# Side-chain recognition between a minibinder and an Asp23/Gls24 family protein

The target was an Asp23/Gls24 family envelope stress response protein from Actinomycetota, possibly a single domain of it: MSFVLDEPGGTITVTAPVLTTLVMQAAEEVDGARVRRGRRRLEIEVSREGAHVRLELAARYGVVLPELARRVQERVAEALTTMCKVKVEGIDVSVEEVE

The starting design was a helical minibinder of 83 residues: SIRKFVRMIRRFLKDHPEVLKAALELIDQVAKGEVKSPEEFQAKLKAVLDLARKSGVNETTTQLLRLFVSRIYEVVQEARARQ

In silico complex, binder last:
């Protein structure tokens, strides 16, 4: 999927790879969180109701998992709203690995 | 907010210091009010993106750079309009 942003100096097309990379980068700002690589480990859907994100994390041993998940949700939501001007419908985070 | 954008730019351009320098110089010009119009901004941004492509930055990263720098421009213009 892709969508277009209107900007004062022109338009910006946000493609699926750009959106995926943005979300991964935002999630990995959280210390101890790594987005798992591979097909279906990060899914993003953008509709007129907003963006819905599902992502699978690997967490560093010893982190508090609910707090880690909450922080990832916050960073990803912030990135989507500020960079892409999209409403966030939901962000589903699951920790699938502890390393 | 601007600090987070710059931090992310530094991260995805860490292997291309010449592109990072050009991007940061444009951001500095924007912050100082030295970019007079959206048209001038787009021309300067295009030069940075062209450098990125010539330096081997892949297209996904190049478009992320475009997005981040464009948001910084917007944020600075909004802040100036409130004065």
């Amino acid at each position: 999927m892709s969508f277009v942003l209107d900007e004062p100096g022109g338009t910006i097309t946000v493609t699926a790879p750009v959106l995926t990379t943005l979300v991964m980068q935002a999630a990995e700002e959280v210390d101890g969180a790594r987005v798992r690589r591979g097909r279906r480990r990060l899914e993003i859907e953008v509709s007129r109701e907003g963006a819905h994100v599902r992502l699978e994390l690997a967490a560093r041993y010893g982190v508090v998992l609910p707090e880690l998940a909450r922080r990832v949700q916050e960073r990803v939501a912030e990135a989507l709203t500020t960079m892409c001007k999209v409403k966030v419908e939901g962000i589903d985070v699951s920790v699938e690995e502890v390393e | 907010s601007i600090r987070k954008f710059v931090r992310m730019i530094r991260r995805f351009l860490k292997d291309h210091p010449e592109v990072l320098k050009a991007a940061l110089e444009l951001i500095d010009q924007v912050a100082k009010g030295e970019v007079k119009s959206p048209e001038e901004f787009q021309a300067k941004l295009k030069a940075v993106l062209d450098l990125a492509r010539k330096s081997g930055v892949n297209e996904t990263t190049t478009q992320l750079l475009r997005l981040f720098v464009s948001r910084i421009y917007e944020v600075v213009q909004e802040a100036r309009a409130r004065q």

The target site combined a nonpolar helical surface (Val18, Leu22, Met83) with polar and charged neighbours (Gln25, Glu29, Glu78, Lys85) and a loop and strand running from Glu7 to Val14. The binder met it mainly through helices 1 and 4. Each design was compared with the template, meaning the best design up to that point. All structures and binding effects described here were computed, and none was measured in an experiment.

## 1. Gln42 to Thr

Mutating Gln42 to Thr was predicted to be neutral. Both side chains rested against target Gly9 from helix 3, so the shorter one preserved the loop contact. Binder Tyr73 also reached target Pro8, without evident benefit, and the starting design remained the template.

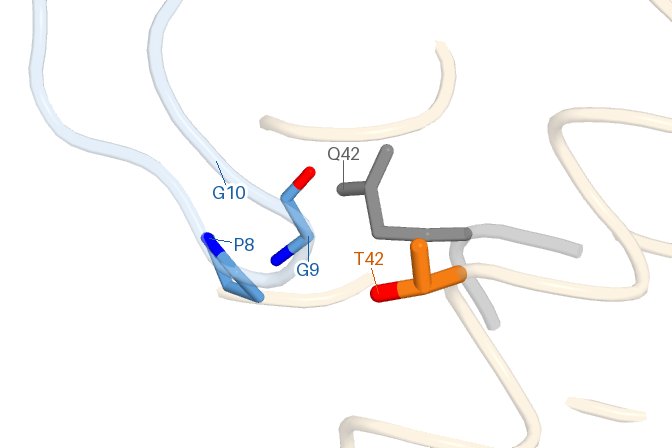
Gln42 to Thr beside target Pro8, Gly9 and Gly10, with the old side chain gray, the new one orange and target residues blue. Each close-up shows one of several predicted models, with close polar atoms joined by dashes; the text follows the consensus of the predictions, so the two can differ.

## 2. Gln42 to Leu

Gln42 to Leu left computed binding about level. Leucine covered target Pro8 as well as Gly9, but extra nonpolar contact with this loop apparently counted for little. The template kept its glutamine.

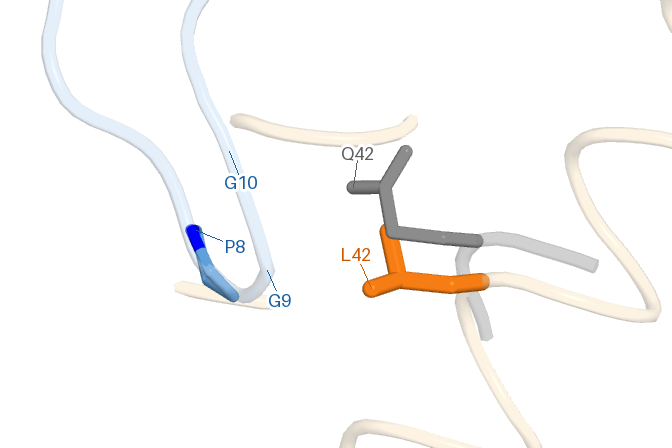
Gln42 to Leu beside target Pro8, Gly9 and Gly10.

## 3. Thr60 to Phe, Leu64 to Tyr and Arg66 to Leu

Combining Thr60 to Phe, Leu64 to Tyr and Arg66 to Leu had a strongly negative predicted effect. In the template's helix 4, Thr60 lay against target Pro17 and Val18, Leu64 against target Val18, Thr21 and Leu22, and Arg66 hydrogen-bonded to the backbone of target Thr11. The mutant could not be placed reliably and was dropped. Two aromatic rings may have crowded the target helix, though no single mutation could be blamed.

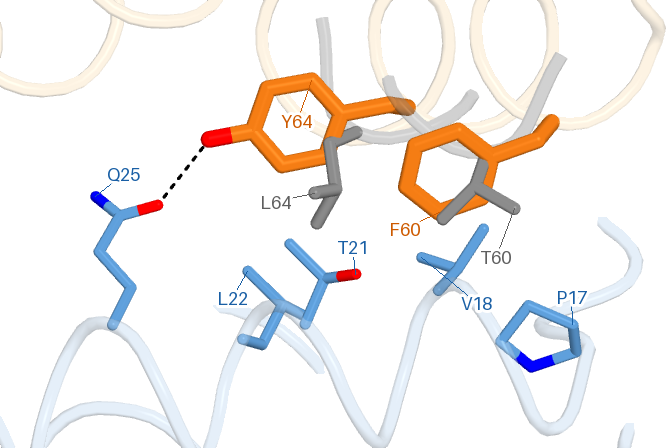
Thr60 to Phe and Leu64 to Tyr facing target Pro17, Val18, Thr21, Leu22 and Gln25.

## 4. Leu64 to Ala

With Leu64 to Ala, the design was less likely to bind, by the model. No dependable bound structure emerged, but a methyl group probably could not fill the space leucine occupied against target Val18, Thr21 and Leu22. Leucine was retained.

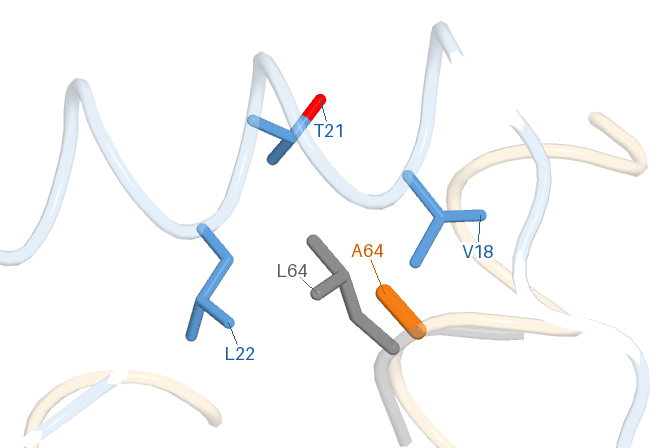
Leu64 to Ala facing target Val18, Thr21 and Leu22.

## 5. Arg71 to Ile

Computed binding went down sharply for Arg71 to Ile. From helix 4, arginine had formed a salt bridge with target Glu7, hydrogen-bonded to the target backbone at Thr82 and Met83, and leaned on target Met83 and Lys85. Isoleucine has neither that reach nor side-chain hydrogen-bond donors, a plausible explanation, although the mutant's placement was uncertain. Arginine stayed.

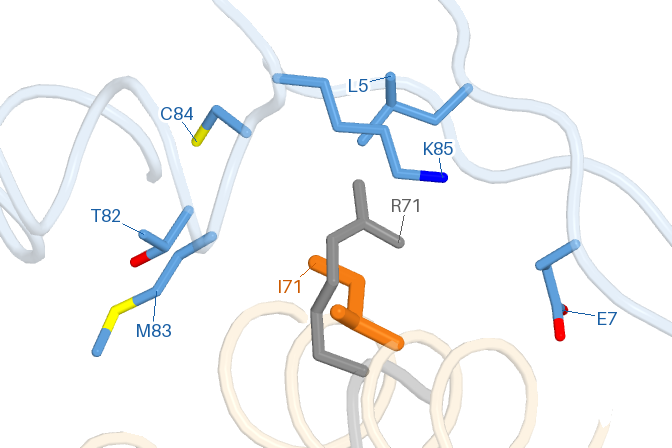
Arg71 to Ile among target Glu7, Thr82, Met83 and Lys85.

## 6. Pro38 to Asp

The predicted effect of Pro38 to Asp was negligible. Proline, in helix 3, had only grazed target Pro8. Aspartate made fuller contact, and binder Glu74 also met that residue, while binder Met8 lost target Glu29. The mutation was not adopted.

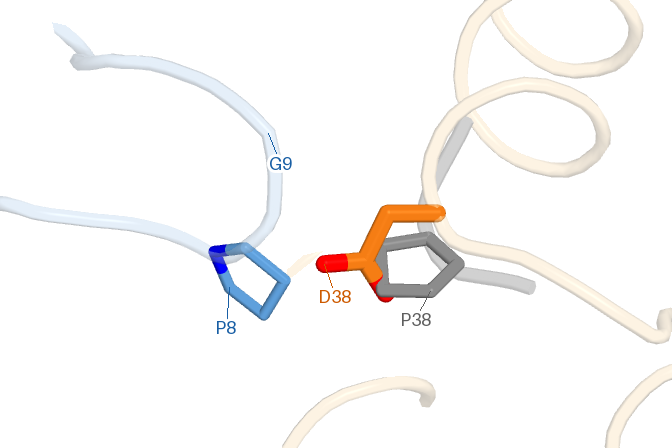
Pro38 to Asp near target Pro8 and Gly9.

## 7. Phe12 to Ile

Phe12 to Ile was predicted to be strongly beneficial. The ring, in helix 1, had scarcely met target Gln25, whereas isoleucine settled against it. Nearby, binder Arg7 gained a salt bridge to target Glu78, binder Met8 reached target Met83, and binder Arg11 packed against target Gln25.

The smaller side chain may have let helix 1 seat more closely. Helix 4 gave up some contacts: Leu67 left target Met83, and Arg71 lost its bonds to target Glu7 and the Met83 backbone. This design became the template.

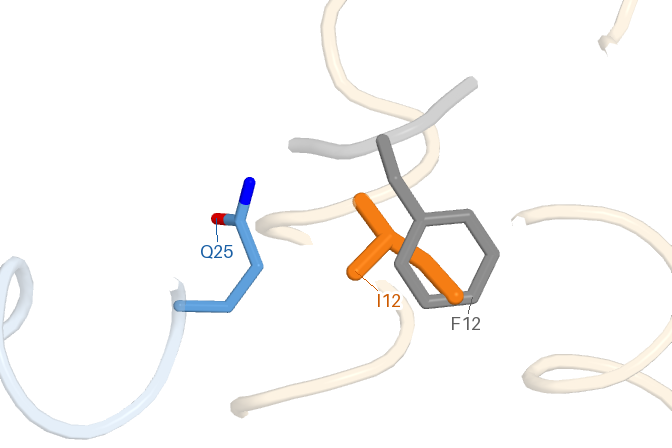
Phe12 to Ile next to target Gln25.

## 8. Gln63 to Trp

Gln63 to Trp made the design far less likely to bind, by the model. Glutamine, in helix 4, had only brushed target Val18, so lost contacts hardly explained the result. There may have been no room for an indole ring, but the mutant complex was too uncertain to tell. The template stood.

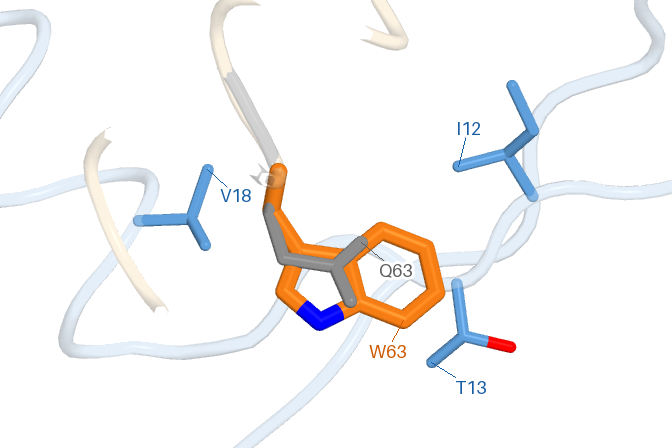
Gln63 to Trp near target Ile12, Thr13 and Val18.

## 9. Lys4 to Ile, Phe5 to Ser and Leu67 to Val

Together, Lys4 to Ile, Phe5 to Ser and Leu67 to Val were predicted to be highly deleterious. Ile4 touched target Glu78 and Thr82 but could not keep lysine's salt bridge to Glu78. Phe5 had covered target Thr82 and Met83, while serine hardly reached Met83. Valine likewise only skimmed target Ile12, where Leu67 had rested. Thinner nonpolar packing was a likely cause, although the effects were inseparable, and none of the mutations was kept.

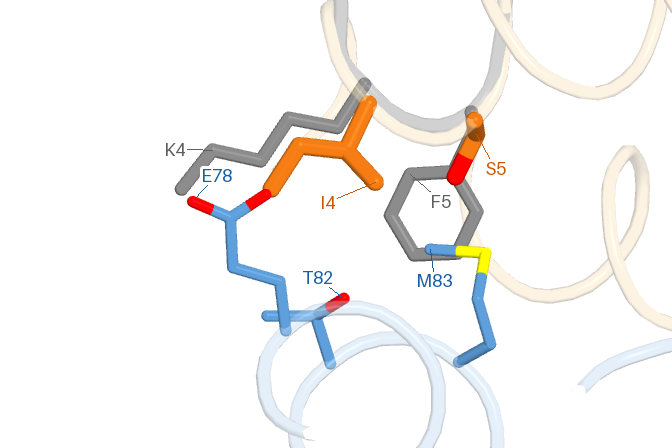
Lys4 to Ile and Phe5 to Ser opposite target Glu78, Thr82 and Met83.

## 10. Arg7 to His, Thr60 to Trp and Arg71 to Tyr

Arg7 to His, Thr60 to Trp and Arg71 to Tyr sent computed binding steeply down. Arg7 had bridged target Glu29 and Glu78, Thr60 had fitted against target Pro17, Val18 and Thr21, and Arg71 had bonded to the backbone of target Thr82. Lost polar bonds and added bulk could both have contributed. The design had no reliable binding mode and was set aside.

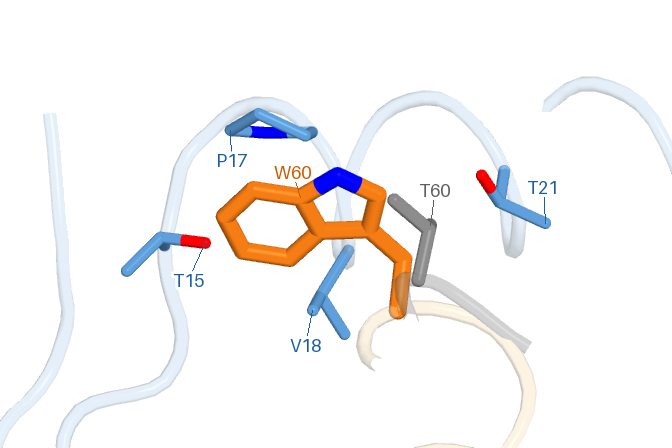
Thr60 to Trp beside target Thr15, Pro17, Val18 and Thr21.

## 11. Ile12 to Thr

Changing binder Ile12 to Thr was neutral in the prediction. Threonine replaced packing against target Gln25 with a hydrogen bond, while binder Arg11 lost its own hydrogen bonds to that residue. Isoleucine and threonine are both compact and beta-branched, suggesting that shape mattered more here than polarity. Isoleucine was carried forward.

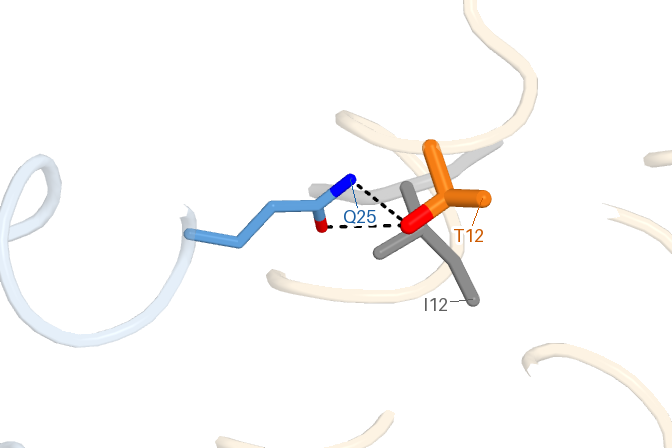
Binder Ile12 to Thr next to target Gln25.

## 12. Met8 to Lys

For Met8 to Lys, the predicted effect was negative. Methionine had stretched from helix 1 across target Gln25, Ala26, Glu29 and Met83. Lysine kept the Met83 contact and formed a salt bridge with Glu29, but left Gln25 and Ala26. The ion pair apparently did not repay the lost packing, and methionine was kept.

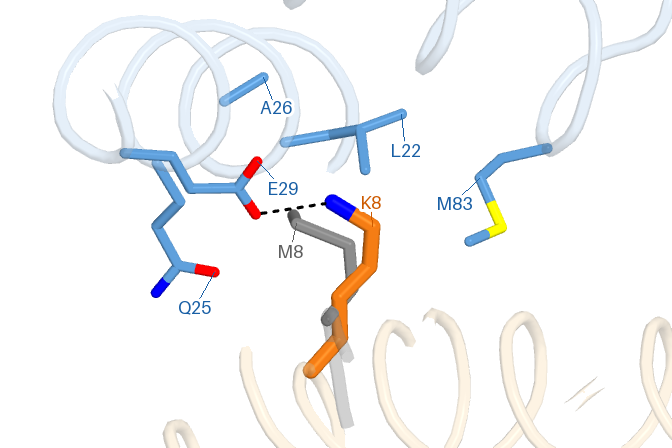
Met8 to Lys among target Leu22, Gln25, Ala26, Glu29 and Met83.

## 13. Glu74 to Gly

Computed binding went up with Glu74 to Gly. This helix 4 glutamate had paired with target Lys85 but also sat near the like charge of target Glu7. Glycine removed both interactions, and binder Arg71 regained its bonds to target Glu7 and the Met83 backbone. Relief of repulsion probably outweighed the lost salt bridge. The design became the template.

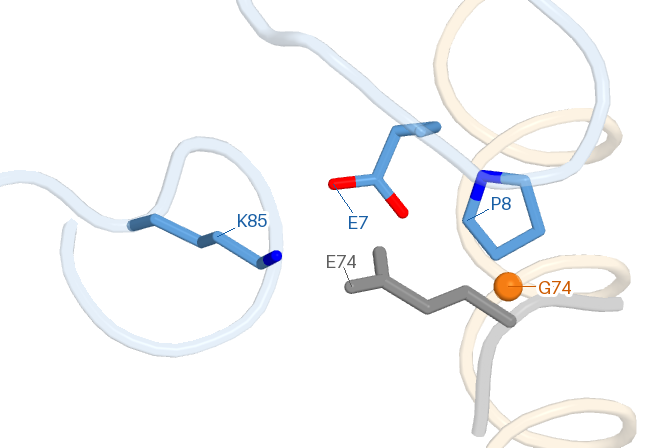
Glu74 to Gly near target Glu7, Pro8 and Lys85.

## 14. Arg66 to Ser

Arg66 to Ser left the design about as likely to bind, by the model. In this template arginine made only marginal contact with target Thr11, so little seemed lost when serine found no lasting partner. The template was unchanged.

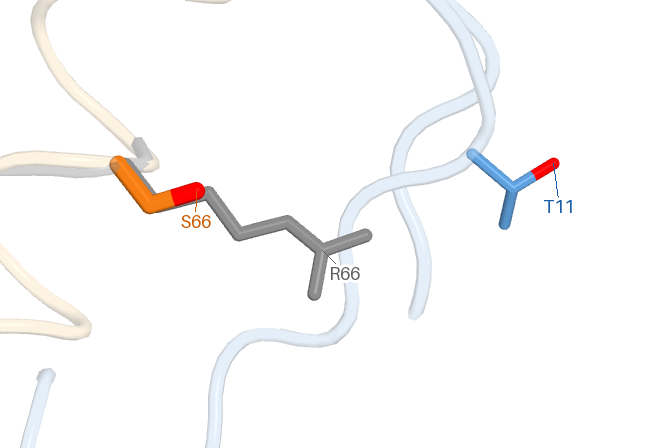
Arg66 to Ser near target Thr11.

## 15. Lys4 to Pro, Phe68 to Leu and Ile72 to Val

The joint predicted effect of Lys4 to Pro, Phe68 to Leu and Ile72 to Val was positive. Proline, often tolerated in a helix's first turn, stayed against target Glu78 without the salt bridge. In helix 4, Leu68 kept phenylalanine's contact with target Met83 but released target Leu22, and position 72 had no steady target contact before or after.

Binder Met8 shifted from target Glu29 and Met83 to Leu22 and Ala26, perhaps using space vacated by the ring. No mutation could be credited alone, and all three entered the template.

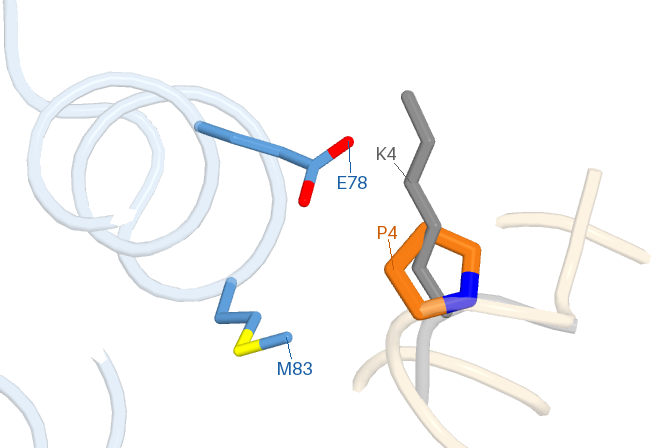
Lys4 to Pro with target Glu78 and Met83.

## 16. Arg66 to Glu

Arg66 to Glu was predicted to be neutral. Arginine's hydrogen bond to the backbone of target Thr11, present in this template, disappeared, and glutamate formed no steady replacement. As with serine, the result suggested a dispensable contact. The mutation was not carried forward.

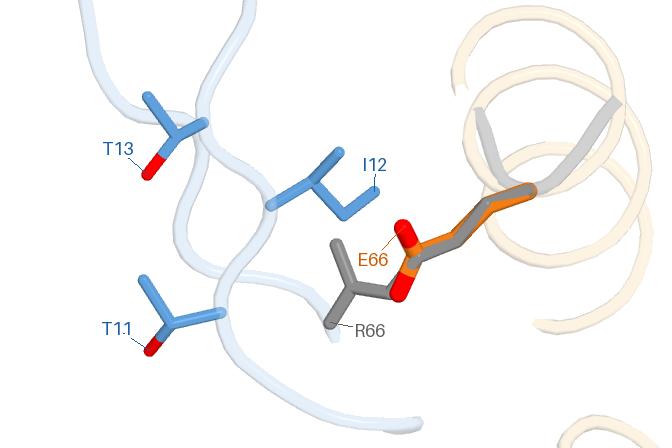
Arg66 to Glu near target Thr11, Ile12 and Thr13.

## What the target favored

Design 15 was the best of the series and, by the model, far more likely to bind than the start. It carried Lys4 to Pro, Phe12 to Ile, Phe68 to Leu, Ile72 to Val and Glu74 to Gly.

Its sequence was: SIRPFVRMIRRILKDHPEVLKAALELIDQVAKGEVKSPEEFQAKLKAVLDLARKSGVNETTTQLLRLLVSRVYGVVQEARARQ

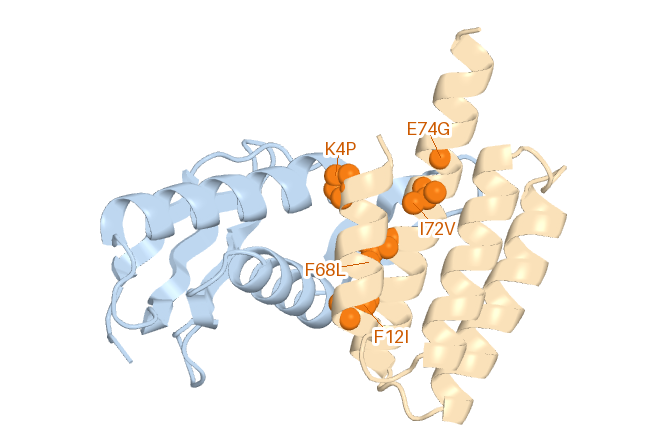
The final complex, with the target pale blue, the binder pale orange and side chains that differ from the start as orange spheres.

The predictions favored a nonpolar centre, with binder Phe5 and Leu68 on target Met83, binder Met8 and Leu64 around target Leu22, and binder Leu67 on target Ile12 and Val14. Binder arginines bordered it: Arg7 paired with target Glu29 and Glu78, Arg11 with target Glu28, and Arg71 with target Glu7 and the Thr82 backbone. Single mutations supported keeping Met8, Leu64 and Arg71, placing a compact branched residue at binder position 12, and using glycine at 74, near target Glu7.

Binder positions 38, 42 and 66 tolerated the single mutations tried. The predictions disfavored lysine at 8, alanine at 64, isoleucine at 71 and the large rings tried at 12 and 63. Aromatic residues at 60 and shortened side chains at 5 and 67 also appeared worth avoiding, although that evidence came only from combined mutations.